The problem at this site is that it offers very little grease. The target is a helix-turn-helix domain-containing protein from Lactococcus, and the surface in question is a patch of helices and loops covered in charged and polar side chains. These are all comfortable in water, so a binder has to repay the cost of desolvating whatever it covers.

Target sequence: MNDLFYHRLKELVESSGKSANQIERELGYPRNSLNNYKLGGEPSGTRLIGLSEYFNVSPKYLMGIIDQPNDSAAINLFKTLTQE

Starting antibody Fv: VH: QVQLQQSDAELVKPGASVKISCKASGYDFVNFHTHWAKQKPEQGLEWIGYIRAKKGETKYNEKFKGKATLTADKSSSTAYMQLNSLTSEDSAVYFCKRGRYAHWGQGTTLTVSS VL: DIQMTQSPASLSVSVGETVTITCRASENVDDDLAWYQQKQGKSPQLLVYAADILEDGVPSRFSGSGSGTQYSLKINSLQSEDFGSYYCQHDYDYPWTFGGGTRLEIK

Every structure and binding change here comes from computation, with nothing measured at the bench. Numbering runs sequentially along each chain, not by an antibody scheme. Binder residues are marked VH or VL, and unmarked residues are the target's.

In the starting model, VH covers the stretch from Glu14 to Gln22, while VL meets Asn21, Arg25, Arg31, Asn32, Asn35 and Lys38. Each round mutates the incumbent, meaning the best design so far, and is compared with it.

## Round 1: VL 30, 32 and 56

VL D30I + D32Y + D56E is predicted to be very harmful. In the incumbent, VL Asp30 pairs with Arg25 and Arg31, VL Asp32 with Arg25 and Asn21, and VL Asp56 with Lys38. The variant has no reliable docked structure. Stripping CDR-L1 of the carboxylates facing Arg25 is a likely cause, though the mutations cannot be separated.

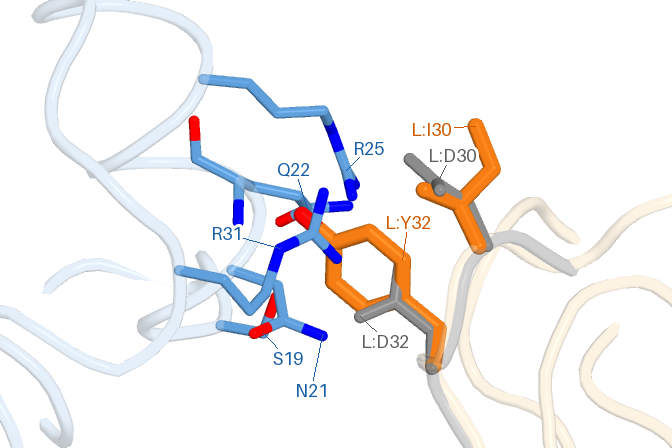
VL D32Y + D30I overlaid on the incumbent's pose near Asn21, Arg25 and Arg31, with old side chains gray, new ones orange and target residues blue. In every panel, a dashed line is a polar contact in that particular model; the discussion ignores those that don't recur across predictions.

## Round 2: VL 50, 56 and 94

The prediction for VL A50N + D56E + Y94T is deleterious. VL Asn50 only grazes the Ser19 to Asn21 stretch and Arg31, and VL Thr94 loses the tyrosine's faint touch on Gly17. VL Glu56 keeps its charge but loses the Lys38 salt bridge, suggesting that side-chain length matters there. VH hydrogen bonds to Ser15 and Gln22 also go, despite new VL contacts with Asn21 and Arg31.

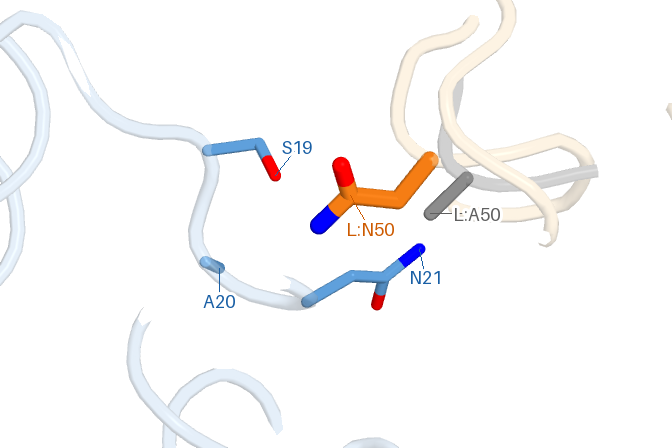
VL A50N beside Ser19, Ala20 and Asn21.

## Round 3: VH 52 and VL 92

VH R52A + VL Y92R is predicted to be harmful. Alanine cannot replace the hydrogen bond from VH Arg52, in CDR-H2, to the Ser15 backbone. Meanwhile, VL Arg92 puts a positive charge close to Arg25, which the CDR-L3 tyrosine merely brushed. Either the missing bond or the repulsion could be responsible.

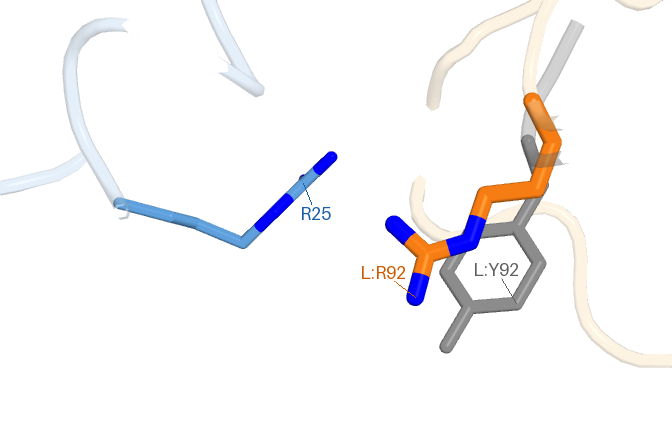
VL Y92R next to Arg25.

## Round 4: VH 32 and VL 49

VH F32Y + VL Y49W is predicted to be beneficial, and becomes the incumbent. VH Tyr32, in CDR-H1, lies against Glu14 and Ser15 as phenylalanine did. At framework position VL 49, tryptophan trades a hydrogen bond to Asn35 for packing against it.

The neighbors adjust too: VL Ala50 makes a backbone hydrogen bond with Arg31, VL Asp52 forms a salt bridge to it, and VH Arg100 exchanges Gln22 for the Lys18 backbone. The gain may come from this closer overall fit, and neither mutation can claim it alone.

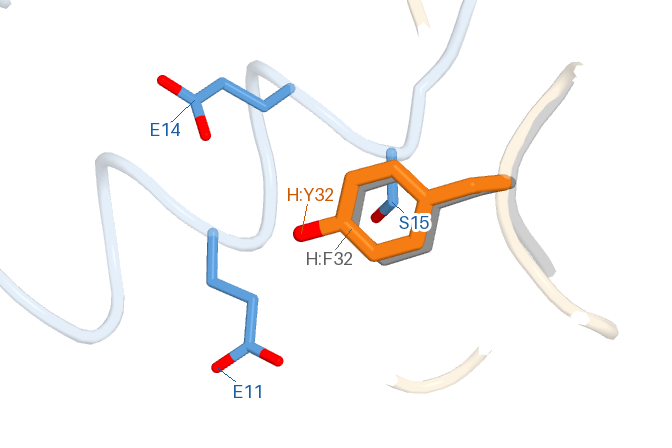
VH F32Y with Glu11, Glu14 and Ser15.

## Round 5: VH 32 and VL 91

With VH Y32H + VL D91G, the predicted effect is strongly deleterious. The complex is no longer modelled with confidence. Histidine offers a smaller, more polar ring to Glu14 and Ser15. VL Asp91 had only marginal contact with Ser19, but glycine could loosen CDR-L3. Both explanations remain guesses.

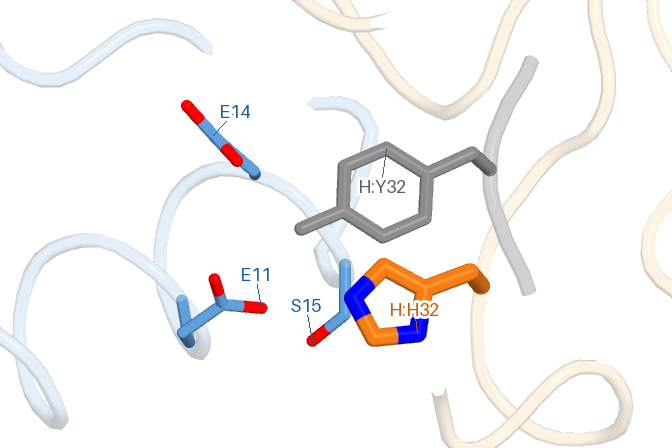
VH Y32H with Glu11, Glu14 and Ser15.

## Round 6: VH 98

On its own, VH R98L is predicted to be very harmful. The arginine at the base of CDR-H3 forms a salt bridge with Glu14, whereas leucine makes no lasting contact. Hydrogen bonds to Ser15 and Asn21 disappear as well, and VH Asp28 ends up near the like-charged Glu11. Losses this widespread suggest that the salt bridge helps position the whole Fv.

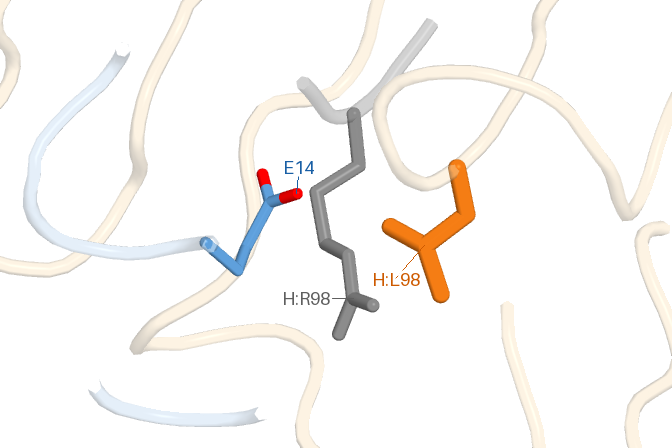
VH R98L beside Glu14.

## Round 7: VH 101 and VL 52

VH Y101N + VL D52Y comes out as harmful in the prediction. VL Tyr52 gives up the Arg31 salt bridge and only skims Asn32, while VH Asn101 loses a light contact with Ser19. VH Tyr32 gains hydrogen bonding to Glu11, but packing on Arg31 and Asn35 and the bond to the Lys18 backbone are lost. The new side chains may be disturbing their neighbors.

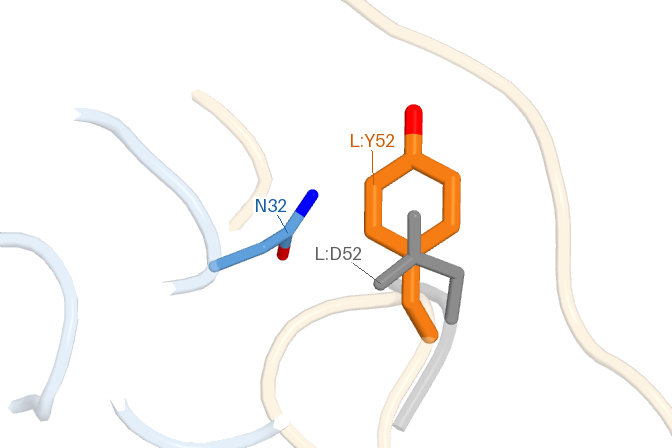
VL D52Y near Asn32, with the incumbent overlaid on the variant's pose.

## Round 8: VL 32, 53 and 54

VL D32H + I53V + L54Q is predicted to be severely deleterious. No dependable pose emerges. In the incumbent, VL Asp32 hydrogen-bonds to Ser19 and Asn21 and pairs with Arg25, VL Ile53 rests on Asn32 and Asn35, and VL Leu54 hardly reaches Lys38. As in round 1, the main suspect is a ring replacing the well-connected VL Asp32, though again other mutations accompany it.

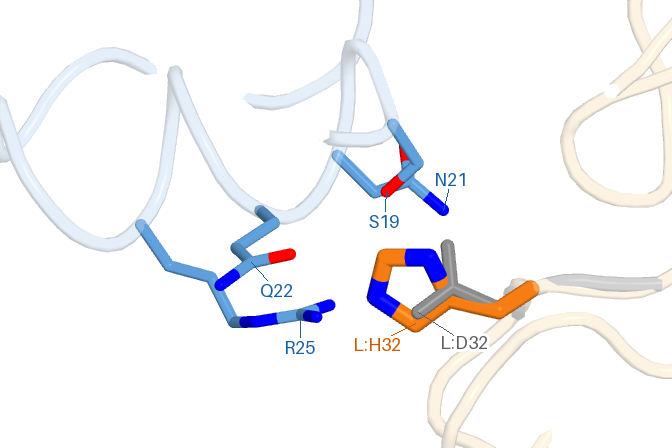
VL D32H overlaid on the incumbent's pose among Ser19, Asn21, Gln22 and Arg25.

## Round 9: VH 100 and VL 54

A very harmful effect is predicted for VH R100I + VL L54H. VH Arg100, in CDR-H3, hydrogen-bonds to the Gly17 and Lys18 backbone while lying along Lys18 and Ser19. Isoleucine has neither the reach nor the side-chain donors for that job, and the variant's placement is uncertain. Since VL Leu54 is peripheral, the arginine looks like the bigger loss.

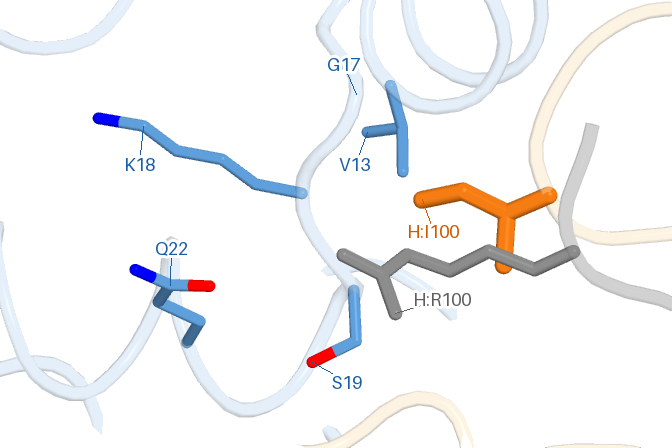
VH R100I near Gly17, Lys18, Ser19 and Gln22.

## Round 10: VH 100 and 101

VH R100E + Y101T is predicted to be highly deleterious. There is no trustworthy pose to inspect. Glutamate would offer acceptors to backbone carbonyls that need donors, and threonine removes the ring that brushed Ser19. The first seems the more serious mismatch.

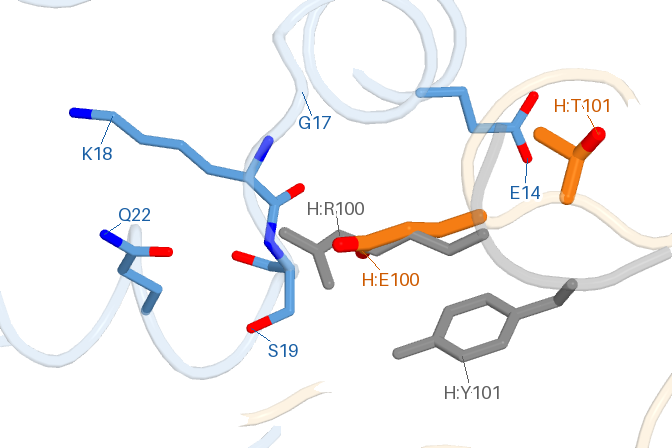
VH R100E + Y101T overlaid on the incumbent's pose near Glu14, Gly17, Lys18 and Ser19.

## Round 11: VH 32, VL 56 and 92

For VH Y32F + VL D56N + Y92F, the predicted result is very harmful. VH Phe32 still packs against the Glu11 to Ser15 helix, and VL Phe92 loses only a glancing contact with Arg25. The clearest casualty is the Lys38 salt bridge, which uncharged VL Asn56 cannot make. That fits round 2, although reversing part of round 4 may also contribute.

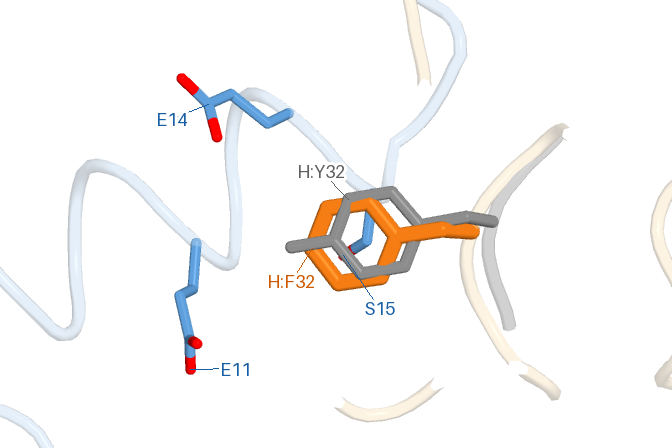
VH Y32F against Glu11, Glu14 and Ser15.

## Round 12: VH 100, 101 and VL 53

VH R100G + Y101F + VL I53E is predicted to be strongly deleterious. Again the docking is unreliable. Glycine removes the side chain that gripped the Gly17 to Ser19 loop, VH 101 loses its hydroxyl, and a charge replaces the isoleucine on Asn32 and Asn35. The common factor with rounds 9 and 10 is losing VH Arg100.

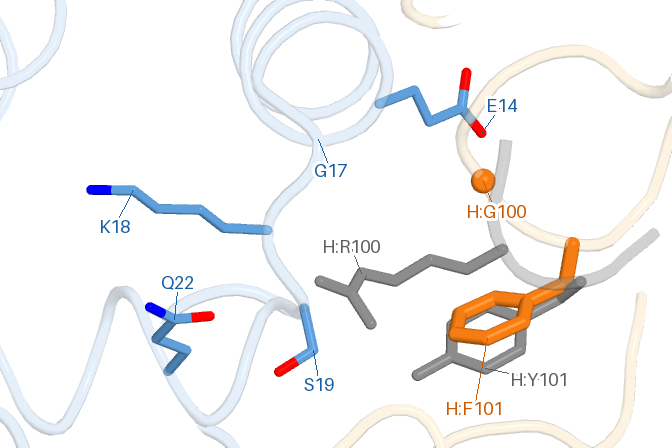
VH R100G + Y101F near Glu14, Gly17, Lys18 and Ser19.

## Round 13: VH 31, VL 53 and 92

VH N31T + VL I53Q + Y92L is predicted to be helpful, and takes over as incumbent. VL Gln53, in CDR-L2, keeps the packing on Asn32 and turns the Asn35 contact into a hydrogen bond. An uncharged amide suits asparagine because it can both donate and accept. VH Thr31 and VL Leu92 stay at the fringe, by Ser15 and Arg25 respectively. The glutamine is the most visible explanation, but is not tested alone.

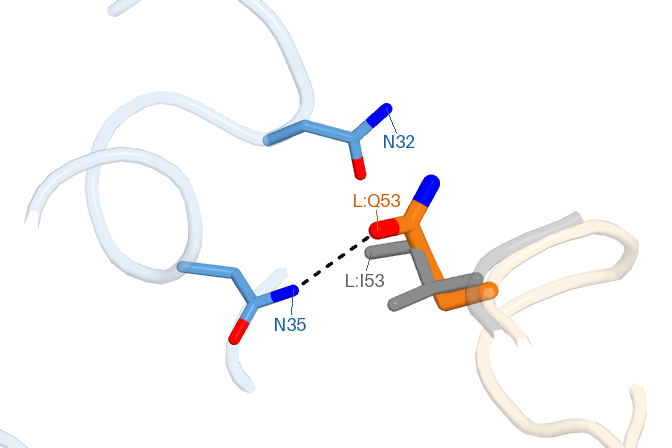
VL I53Q with Asn32 and Asn35.

## Round 14: VL 52

The single mutation VL D52N is predicted to be neutral, so the incumbent stays. Asparagine drops the Arg31 salt bridge and just brushes Asn32, and the VL Ala50 backbone bond to Arg31 also goes. However, VL Asp30 picks up Arg31 through both a salt bridge and a backbone hydrogen bond, apparently compensating. So losing the VL 52 charge is probably not enough to explain round 7.

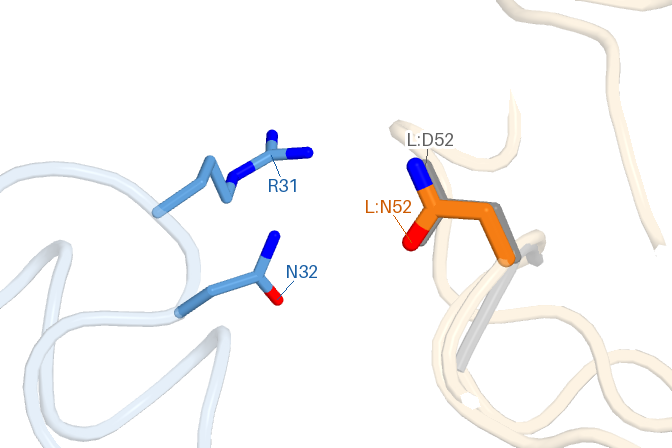
VL D52N near Arg31 and Asn32.

## Round 15: VL 31

VL D31Y is predicted to be beneficial, and is carried forward. This CDR-L1 position gives up its salt bridge with Arg31 but keeps its packing there and its backbone hydrogen bond to Asn21. Nearby, VL Asp32 now packs against Asn21, and VL Asp52 adds a hydrogen bond to Asn32. With VL Asp52 already answering the charge of Arg31, a broad aromatic face plausibly serves that arginine better than another carboxylate.

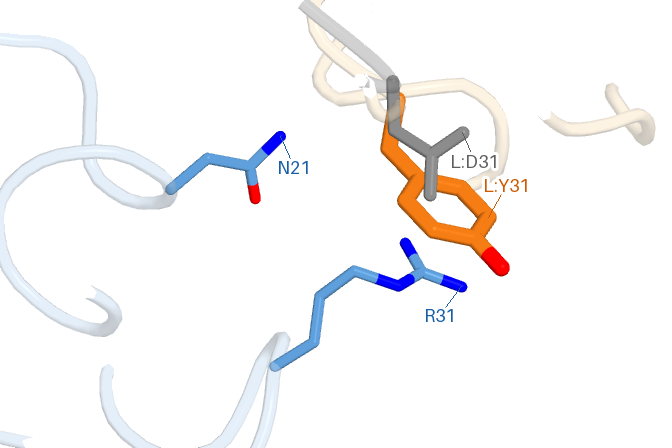
VL D31Y with Asn21 and Arg31.

## The resulting design

The best design carries VH N31T + F32Y and VL D31Y + Y49W + I53Q + Y92L. It is predicted to bind far better than the start, with a confidently modelled interface in which VH Tyr32 also hydrogen-bonds to Glu11.

Final sequence: VH: QVQLQQSDAELVKPGASVKISCKASGYDFVTYHTHWAKQKPEQGLEWIGYIRAKKGETKYNEKFKGKATLTADKSSSTAYMQLNSLTSEDSAVYFCKRGRYAHWGQGTTLTVSS VL: DIQMTQSPASLSVSVGETVTITCRASENVDYDLAWYQQKQGKSPQLLVWAADQLEDGVPSRFSGSGSGTQYSLKINSLQSEDFGSYYCQHDLDYPWTFGGGTRLEIK

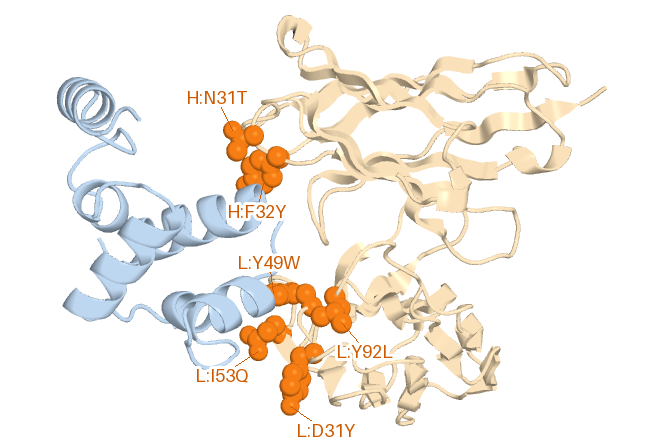
The whole final complex, with the target pale blue, the binder pale orange and side chains that differ from the start as orange spheres.

## What this target wants

The predictions favor a binder that mirrors the site's charges. On VH, that means Arg98 for Glu14, with Arg100 and Arg52 donating hydrogen bonds to the target's backbone from Ser15 to Lys18. On VL, it means Asp30 and Asp32 for Arg25, Asp56 for Lys38, and a carboxylate near Arg31, supplied by either VL Asp52 or VL Asp30. Of the charges that appear essential, only VH Arg98 is tested in isolation.

Around those pairs, the models favor large aromatics lying on polar side chains: VL Tyr31 on Arg31, VH Tyr32 on Glu14 and Ser15, and VL Trp49 on Asn35, with the uncharged amide of VL Gln53 alongside. They argue against replacing those VH arginines, putting a ring at VL 32, lengthening or neutralizing VL Asp56, or placing a positive charge beside Arg25.